An arginine reaches out from a strand of the target, an Fe-S oxidoreductase, and meets all three binding loops (CDRs) of a nanobody. Here we follow mutants of that nanobody, comparing each with the baseline, the best design so far. Every structure and binding effect is computed, not measured.

Target: MKRMLFDSPVSRLGYLYANLVGLVWGSIWSTGRVQRRNGLWIFTGMPNWTFGRGGSCVGGCYLTGTNVSDDVLEHEAVHKRQWQRYGMLFPLFYLAAGTNPLKNRFEIEAGLEKGGYIRPARRGRQ

Starting nanobody: QVQLVESGGGSVQAGGSLRLSCAASGSTHFIAVMGWFRQAPGKEREGVAALDVDYGPTYYANSVKGRFTVSLDNAKNTVYLQMNSLKPEDTALYYCAASKDDDGYYLDENNYAYWGQGTQVTVSA

Here is the predicted structure of the unmutated complex.
Amino acid sequence: MKRMLFDSPVSRLGYLYANLVGLVWGSIWSTGRVQRRNGLWIFTGMPNWTFGRGGSCVGGCYLTGTNVSDDVLEHEAVHKRQWQRYGMLFPLFYLAAGTNPLKNRFEIEAGLEKGGYIRPARRGRQ
Amino acid sequence: QVQLVESGGGSVQAGGSLRLSCAASGSTHFIAVMGWFRQAPGKEREGVAALDVDYGPTYYANSVKGRFTVSLDNAKNTVYLQMNSLKPEDTALYYCAASKDDDGYYLDENNYAYWGQGTQVTVSA
């Protein structure tokens, strides 16, 4: 059962569908250049109402205003992997994991520091 | 880290066909572009074929257009190079490569950060 739904042809079809939705939505609203970085299709200059919390990852598309640091892109690339693994079940699992991003296992897996939810750890004292 | 392992190389007579495979493992979600390169004895390594792993276009060197086809199996994270109508000049060590970014230089080896060990293809007259 799990192999039929996760990291499977079914979940990859779900990822491709989500990715197409993101490409269309980004193409309609983006005012920036489309970029292909860290495995993501990146749409910048989006109106604030078209994405959440600094940016949204839909399939392999990252939709944002100006928030494109390397750390954020690494964080969002993990969300792409989650889309690939779970397909269209991912939004359901994300909601079931809770509304507090600091306790949501998908945000923890993507890296809370890189996602901007917590301050970067300082390097050790020298 | 991304690891790439090529397979499918071997010997074939001119006019024959071979199918190369490149399995990607590790942090493959970072990959945007995958490509095939080759290096014949005494020559510089050259780009053969490449594709964007989602919906992006495919690219081919002029010397292989119409004979080689690059494709991707998303479920297996595997890129293929179908080589038909092989010629002795196609004899080379074939490499799989991957990049996180798309700069528009799909057949330029400097665009690629991850490389396989290579698989030998030999085409006899």

Numbered sequentially along each chain, that arginine is target R36. All mutations are in the binder.

Would I31V with D54T hold the target more firmly? In CDR1, I31 only grazes target G39 and K80. In CDR2, D54 hydrogen-bonds to target Y15 and W41 and forms a salt bridge with R36. No, the predicted hold is far weaker. No reliable pose emerges, perhaps because threonine lacks aspartate's charge, though either mutation could be responsible.

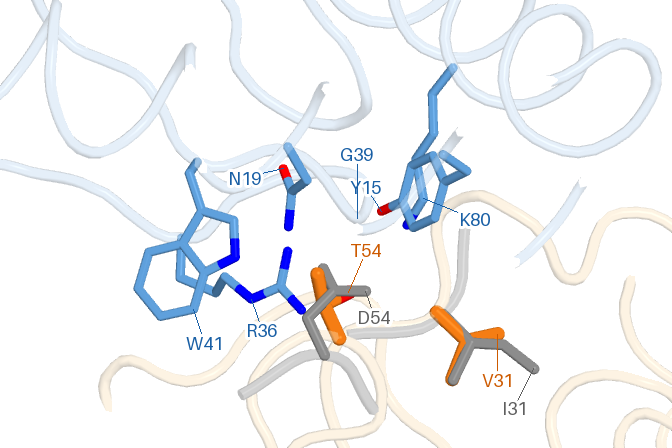
D54T and I31V are overlaid on the baseline pose, old side chains gray and new ones orange, with target residues including Y15, R36 and W41 in blue. These views use one predicted model apiece and draw its polar contacts as dashes; a bond that most other predictions lack is treated as absent in the text.

Is the Y55F, D102S mutant tighter or looser? Y55 in CDR2 lies against target L16, N19 and L23, hydrogen-bonding to L16's backbone. D102 in CDR3 rests on target R36, their backbones hydrogen-bonded. Much tighter, says the prediction, and this becomes the baseline.

F55 trades target L16 for W41 and C61, a greasy patch that plausibly suits a ring without a hydroxyl. S102 keeps the old contacts. Binder D54 gains a salt bridge to target K80, while framework N74 loses a hydrogen bond to target R12. Neither mutation can be credited alone.

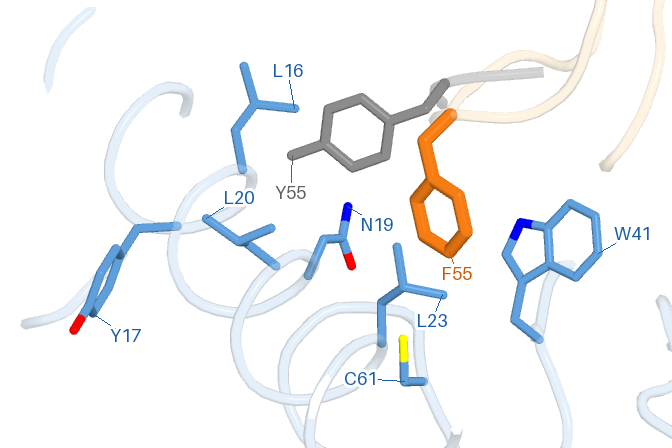
Y55F is shown among target L16, N19, L23, W41 and C61.

Should you prioritize D52Y with G56L? In CDR2, D52 forms a salt bridge with target R36, and G56 brushes target W41. No, predicted binding falls sharply. The complex is uncertain, but tyrosine gives up the charge pair, and leucine may not fit where glycine does.

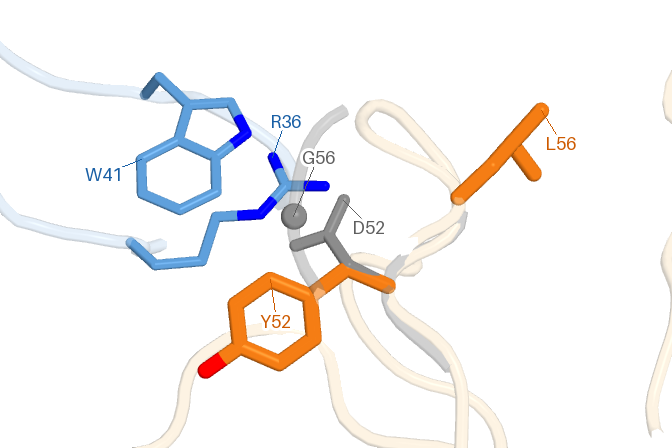
D52Y and G56L are overlaid on the baseline pose beside target R36 and W41.

Would F30Q, A32I, D52R and D101S strengthen the grip? In CDR1, F30 touches target N38, E74 and A77. A32 and D52 meet target R36, while D101 in CDR3 contacts target R37 and N38. No, the modelled grip is far weaker, with no dependable pose. One suspect is repulsion between the new arginine and target R36.

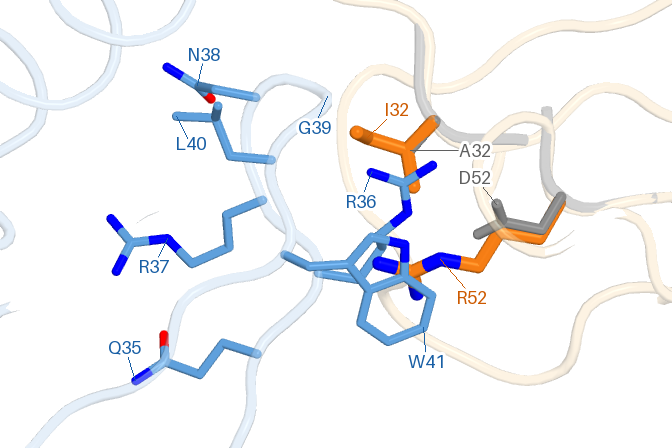
D52R and A32I are overlaid near target R36, G39 and W41.

Do F30Y, F55L, D101V and S102H tighten or loosen binding? F55 occupies the greasy patch, and the other three line target R36 through G39. They are predicted to loosen it greatly. Without a trustworthy pose we can only guess, but losing F55's ring and D101's hydrogen bond to the target N38 backbone could both hurt.

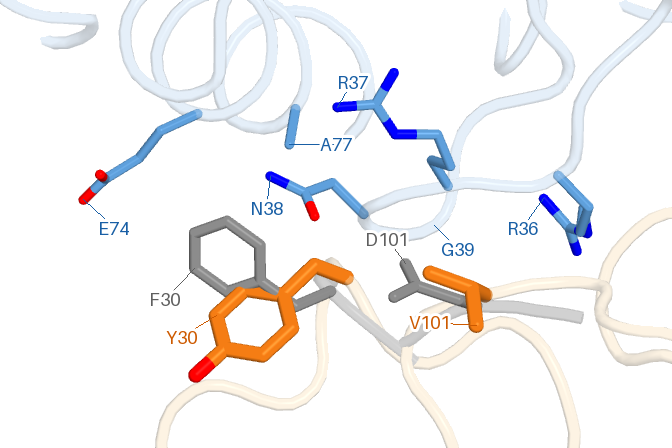
F30Y and D101V are overlaid near target R37, N38, E74 and A77.

Is a mutant with A32M, D52E, D54H and F55E worth making? A32, D52 and D54 all engage target R36, and F55 nestles against target L23, W41 and C61. No, expected binding drops steeply, and the binder finds no convincing position. A charge in the greasy patch is one plausible cause.

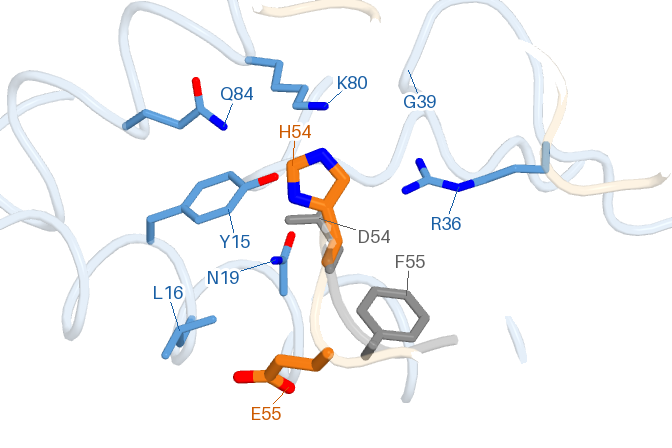
D54H and F55E are overlaid near target Y15, L16, N19 and R36.

Would F30N, D54S, K100L and D101G give a firmer hold? F30, D101 and CDR3's K100 clasp the target's N38–G39 loop, while D54 pairs with target R36 and K80. No, the computed hold is much weaker and the pose unreliable. Removing two aspartates may cost important polar contacts.

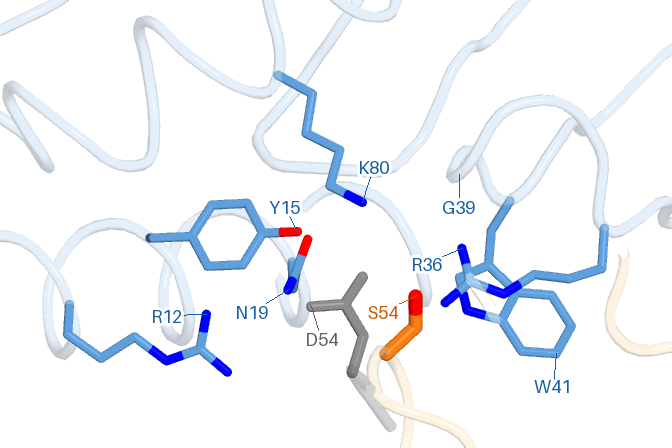
D54S is overlaid among target Y15, R36 and K80.

Does F30T alone make a tighter or a looser binder? F30 leans on target N38, E74 and A77 and shares a backbone hydrogen bond with G39. A tighter one, as modelled, and T30 joins the baseline. The backbone bond survives while the packing disappears, so the contacts don't explain the gain, but the ring appears dispensable.

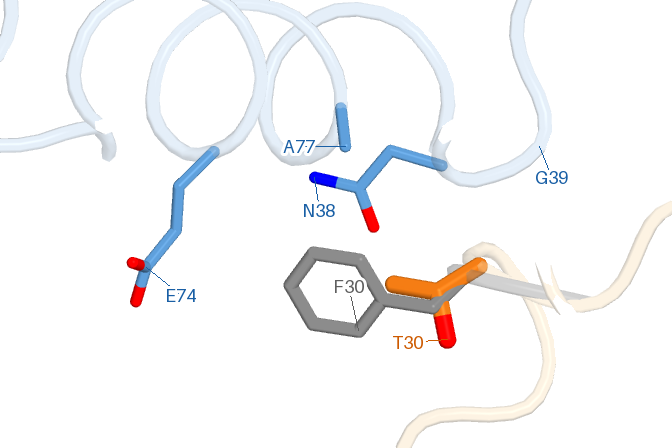
F30T is shown beside target N38, G39, E74 and A77.

Do A32E, D52Q, V53W and S102D deserve priority? A32, D52 and S102 surround target R36, while V53 in CDR2 skims target R12 and R36. No, predicted binding plunges, leaving no credible pose. Glutamine cannot keep D52's salt bridge, and larger side chains at 32 and 53 may crowd the arginine.

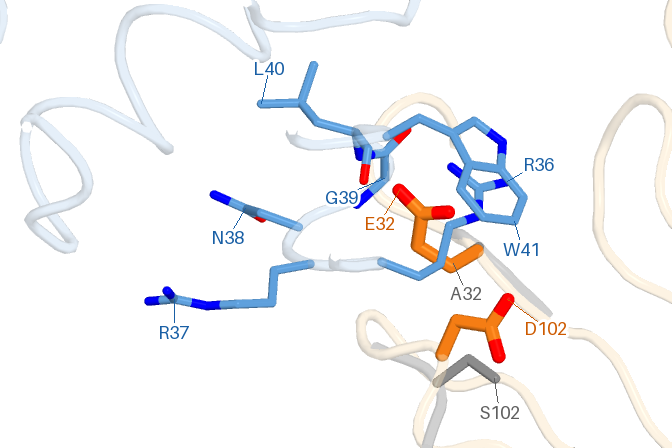
S102D and A32E are overlaid along target R36 through W41.

Would S102T grip more firmly? S102 sits against target R36, backbone bonded to backbone. No, less firmly, according to the prediction. Threonine makes the same contacts, so they offer no explanation for the cost of its extra methyl group.

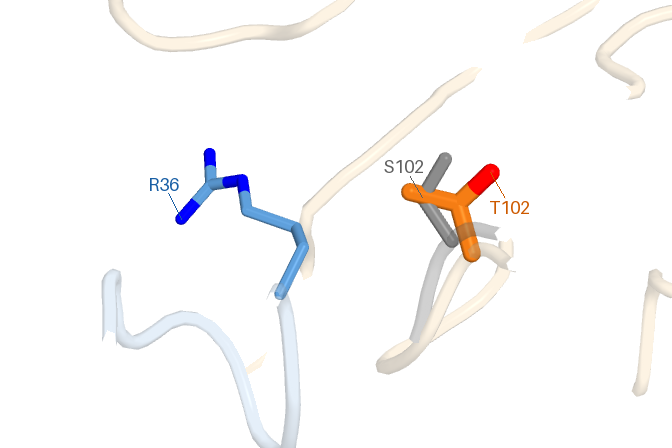
S102T is shown next to target R36.

Is the H29Y, A32S, V53T, K100R mutant tighter or looser? H29 in CDR1 rests on a target helix at A77 and R81. A32 touches target R36, V53 hardly does, and K100's backbone bonds to target N38 and G39. It is predicted to be tighter, and all four mutations enter the baseline.

Y29's larger ring also reaches target V78. S32 adds a hydrogen bond to the target G39 backbone, T53 one to target R36, and R100 one to target N38. Elsewhere, binder T30 settles against target N38, and binder D54 exchanges both salt bridges for a hydrogen bond to target N19. The added hydrogen bonds probably help, though no single mutation can claim the gain.

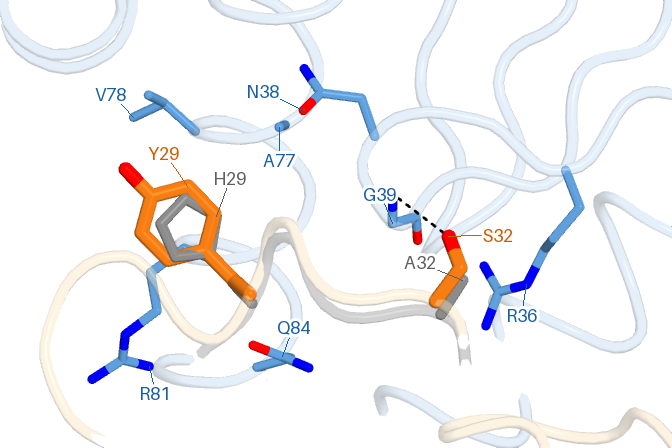
H29Y and A32S are shown with target R36, G39, A77, V78 and R81.

Should Y29S, D52T, D54S and S102R go on your shortlist? Y29 covers the helix, D52 and S102 hold target R36, and D54 hydrogen-bonds to target Y15 and N19. No, computed binding falls a long way. The pose is doubtful, but the loss of a ring and two negative charges could account for it, as could an arginine beside target R36.

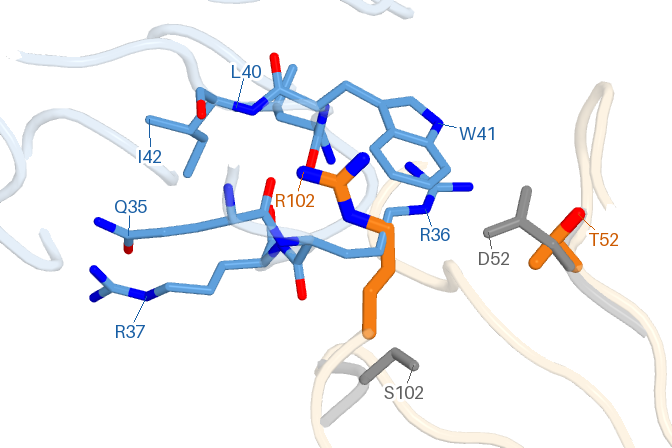
S102R and D52T are overlaid near target R36, R37 and W41.

Would D54Q with S102R hold on more firmly? D54 bridges target Y15 and N19, and S102 lies along target R36. No, the expected hold is far weaker, again without a reliable pose. Glutamine may be too long for aspartate's hydrogen bonds, or the two arginines may repel.

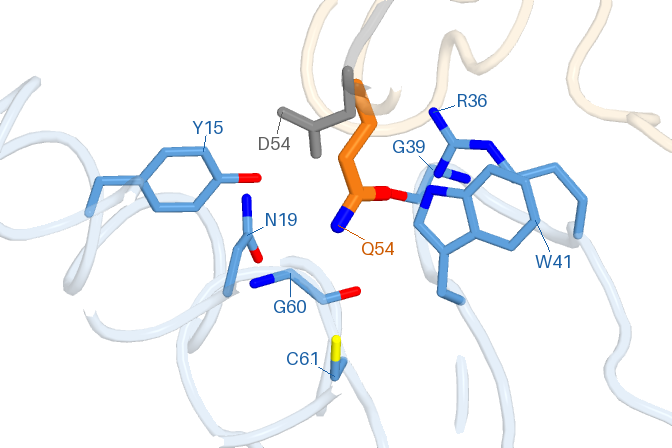
D54Q is overlaid among target Y15, N19, R36 and W41.

Does S32I tighten or loosen the complex? S32 touches target R36 and hydrogen-bonds to both it and G39. It loosens it greatly in the prediction. Isoleucine contacts both residues but hydrogen-bonds to neither. Its bulk seems to disturb the neighbors too: T30 leaves target N38, T53 swaps its bond to target R36 for a backbone bond to R12, and F55 shifts from target W41 to L16.

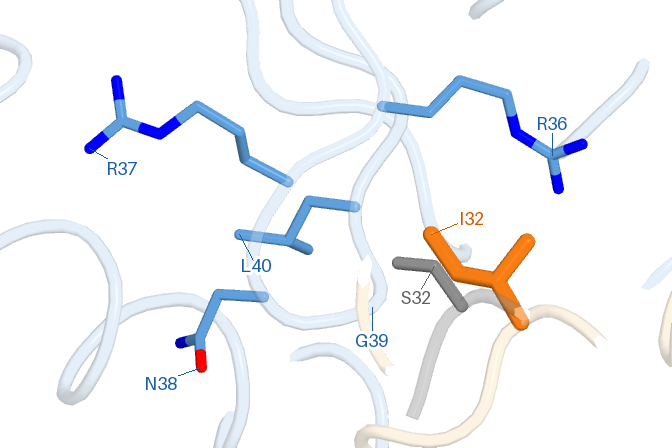
S32I is shown beside target R36, N38 and G39.

Should you prioritize D52F, F55K, G56E and D101W? D52 pairs with target R36, F55 fills the greasy patch, G56 just reaches target W41, and D101 contacts target R37 and N38. No, modelled binding is far poorer, and no pose can be trusted. The lost salt bridge and a charge in the patch are likely contributors.

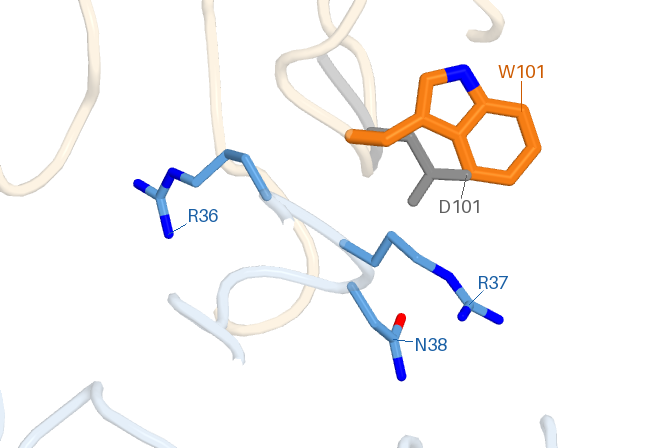
D101W is overlaid beside target R36, R37 and N38.

The best design overall carries H29Y, F30T, A32S, V53T, Y55F, K100R and D102S. It has a confidently modelled interface and is predicted to bind far better than the start.

Final nanobody: QVQLVESGGGSVQAGGSLRLSCAASGSTYTISVMGWFRQAPGKEREGVAALDTDFGPTYYANSVKGRFTVSLDNAKNTVYLQMNSLKPEDTALYYCAASRDSDGYYLDENNYAYWGQGTQVTVSA

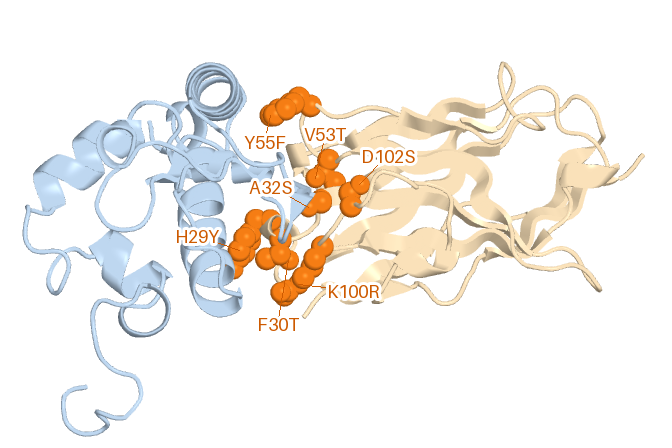
The final complex has the target in pale blue and the binder in pale orange, with mutated side chains as orange spheres.

The predictions favor a binder that surrounds target R36 with compact polar side chains: serine at 32 and 102, threonine at 53 and aspartate at 52. They also favor aspartate at 54, facing target Y15 and N19, and at 101, facing the target N38 backbone. Every mutant that replaces one of these three aspartates fares far worse, although each has other mutations too.

Around that core, the favored design puts phenylalanine at 55 in the patch formed by target L23, W41 and C61, and tyrosine at 29 on the helix. Positions 30 and 100 hold the target's N38–G39 loop through their backbones, with threonine preferred to phenylalanine at 30 and arginine adding a hydrogen bond at 100. The clearest things to avoid are isoleucine at 32 and threonine at 102, each of which lowers predicted binding alone. Charge at 55 and large side chains at 102 also look risky, on the weaker evidence of combined mutations.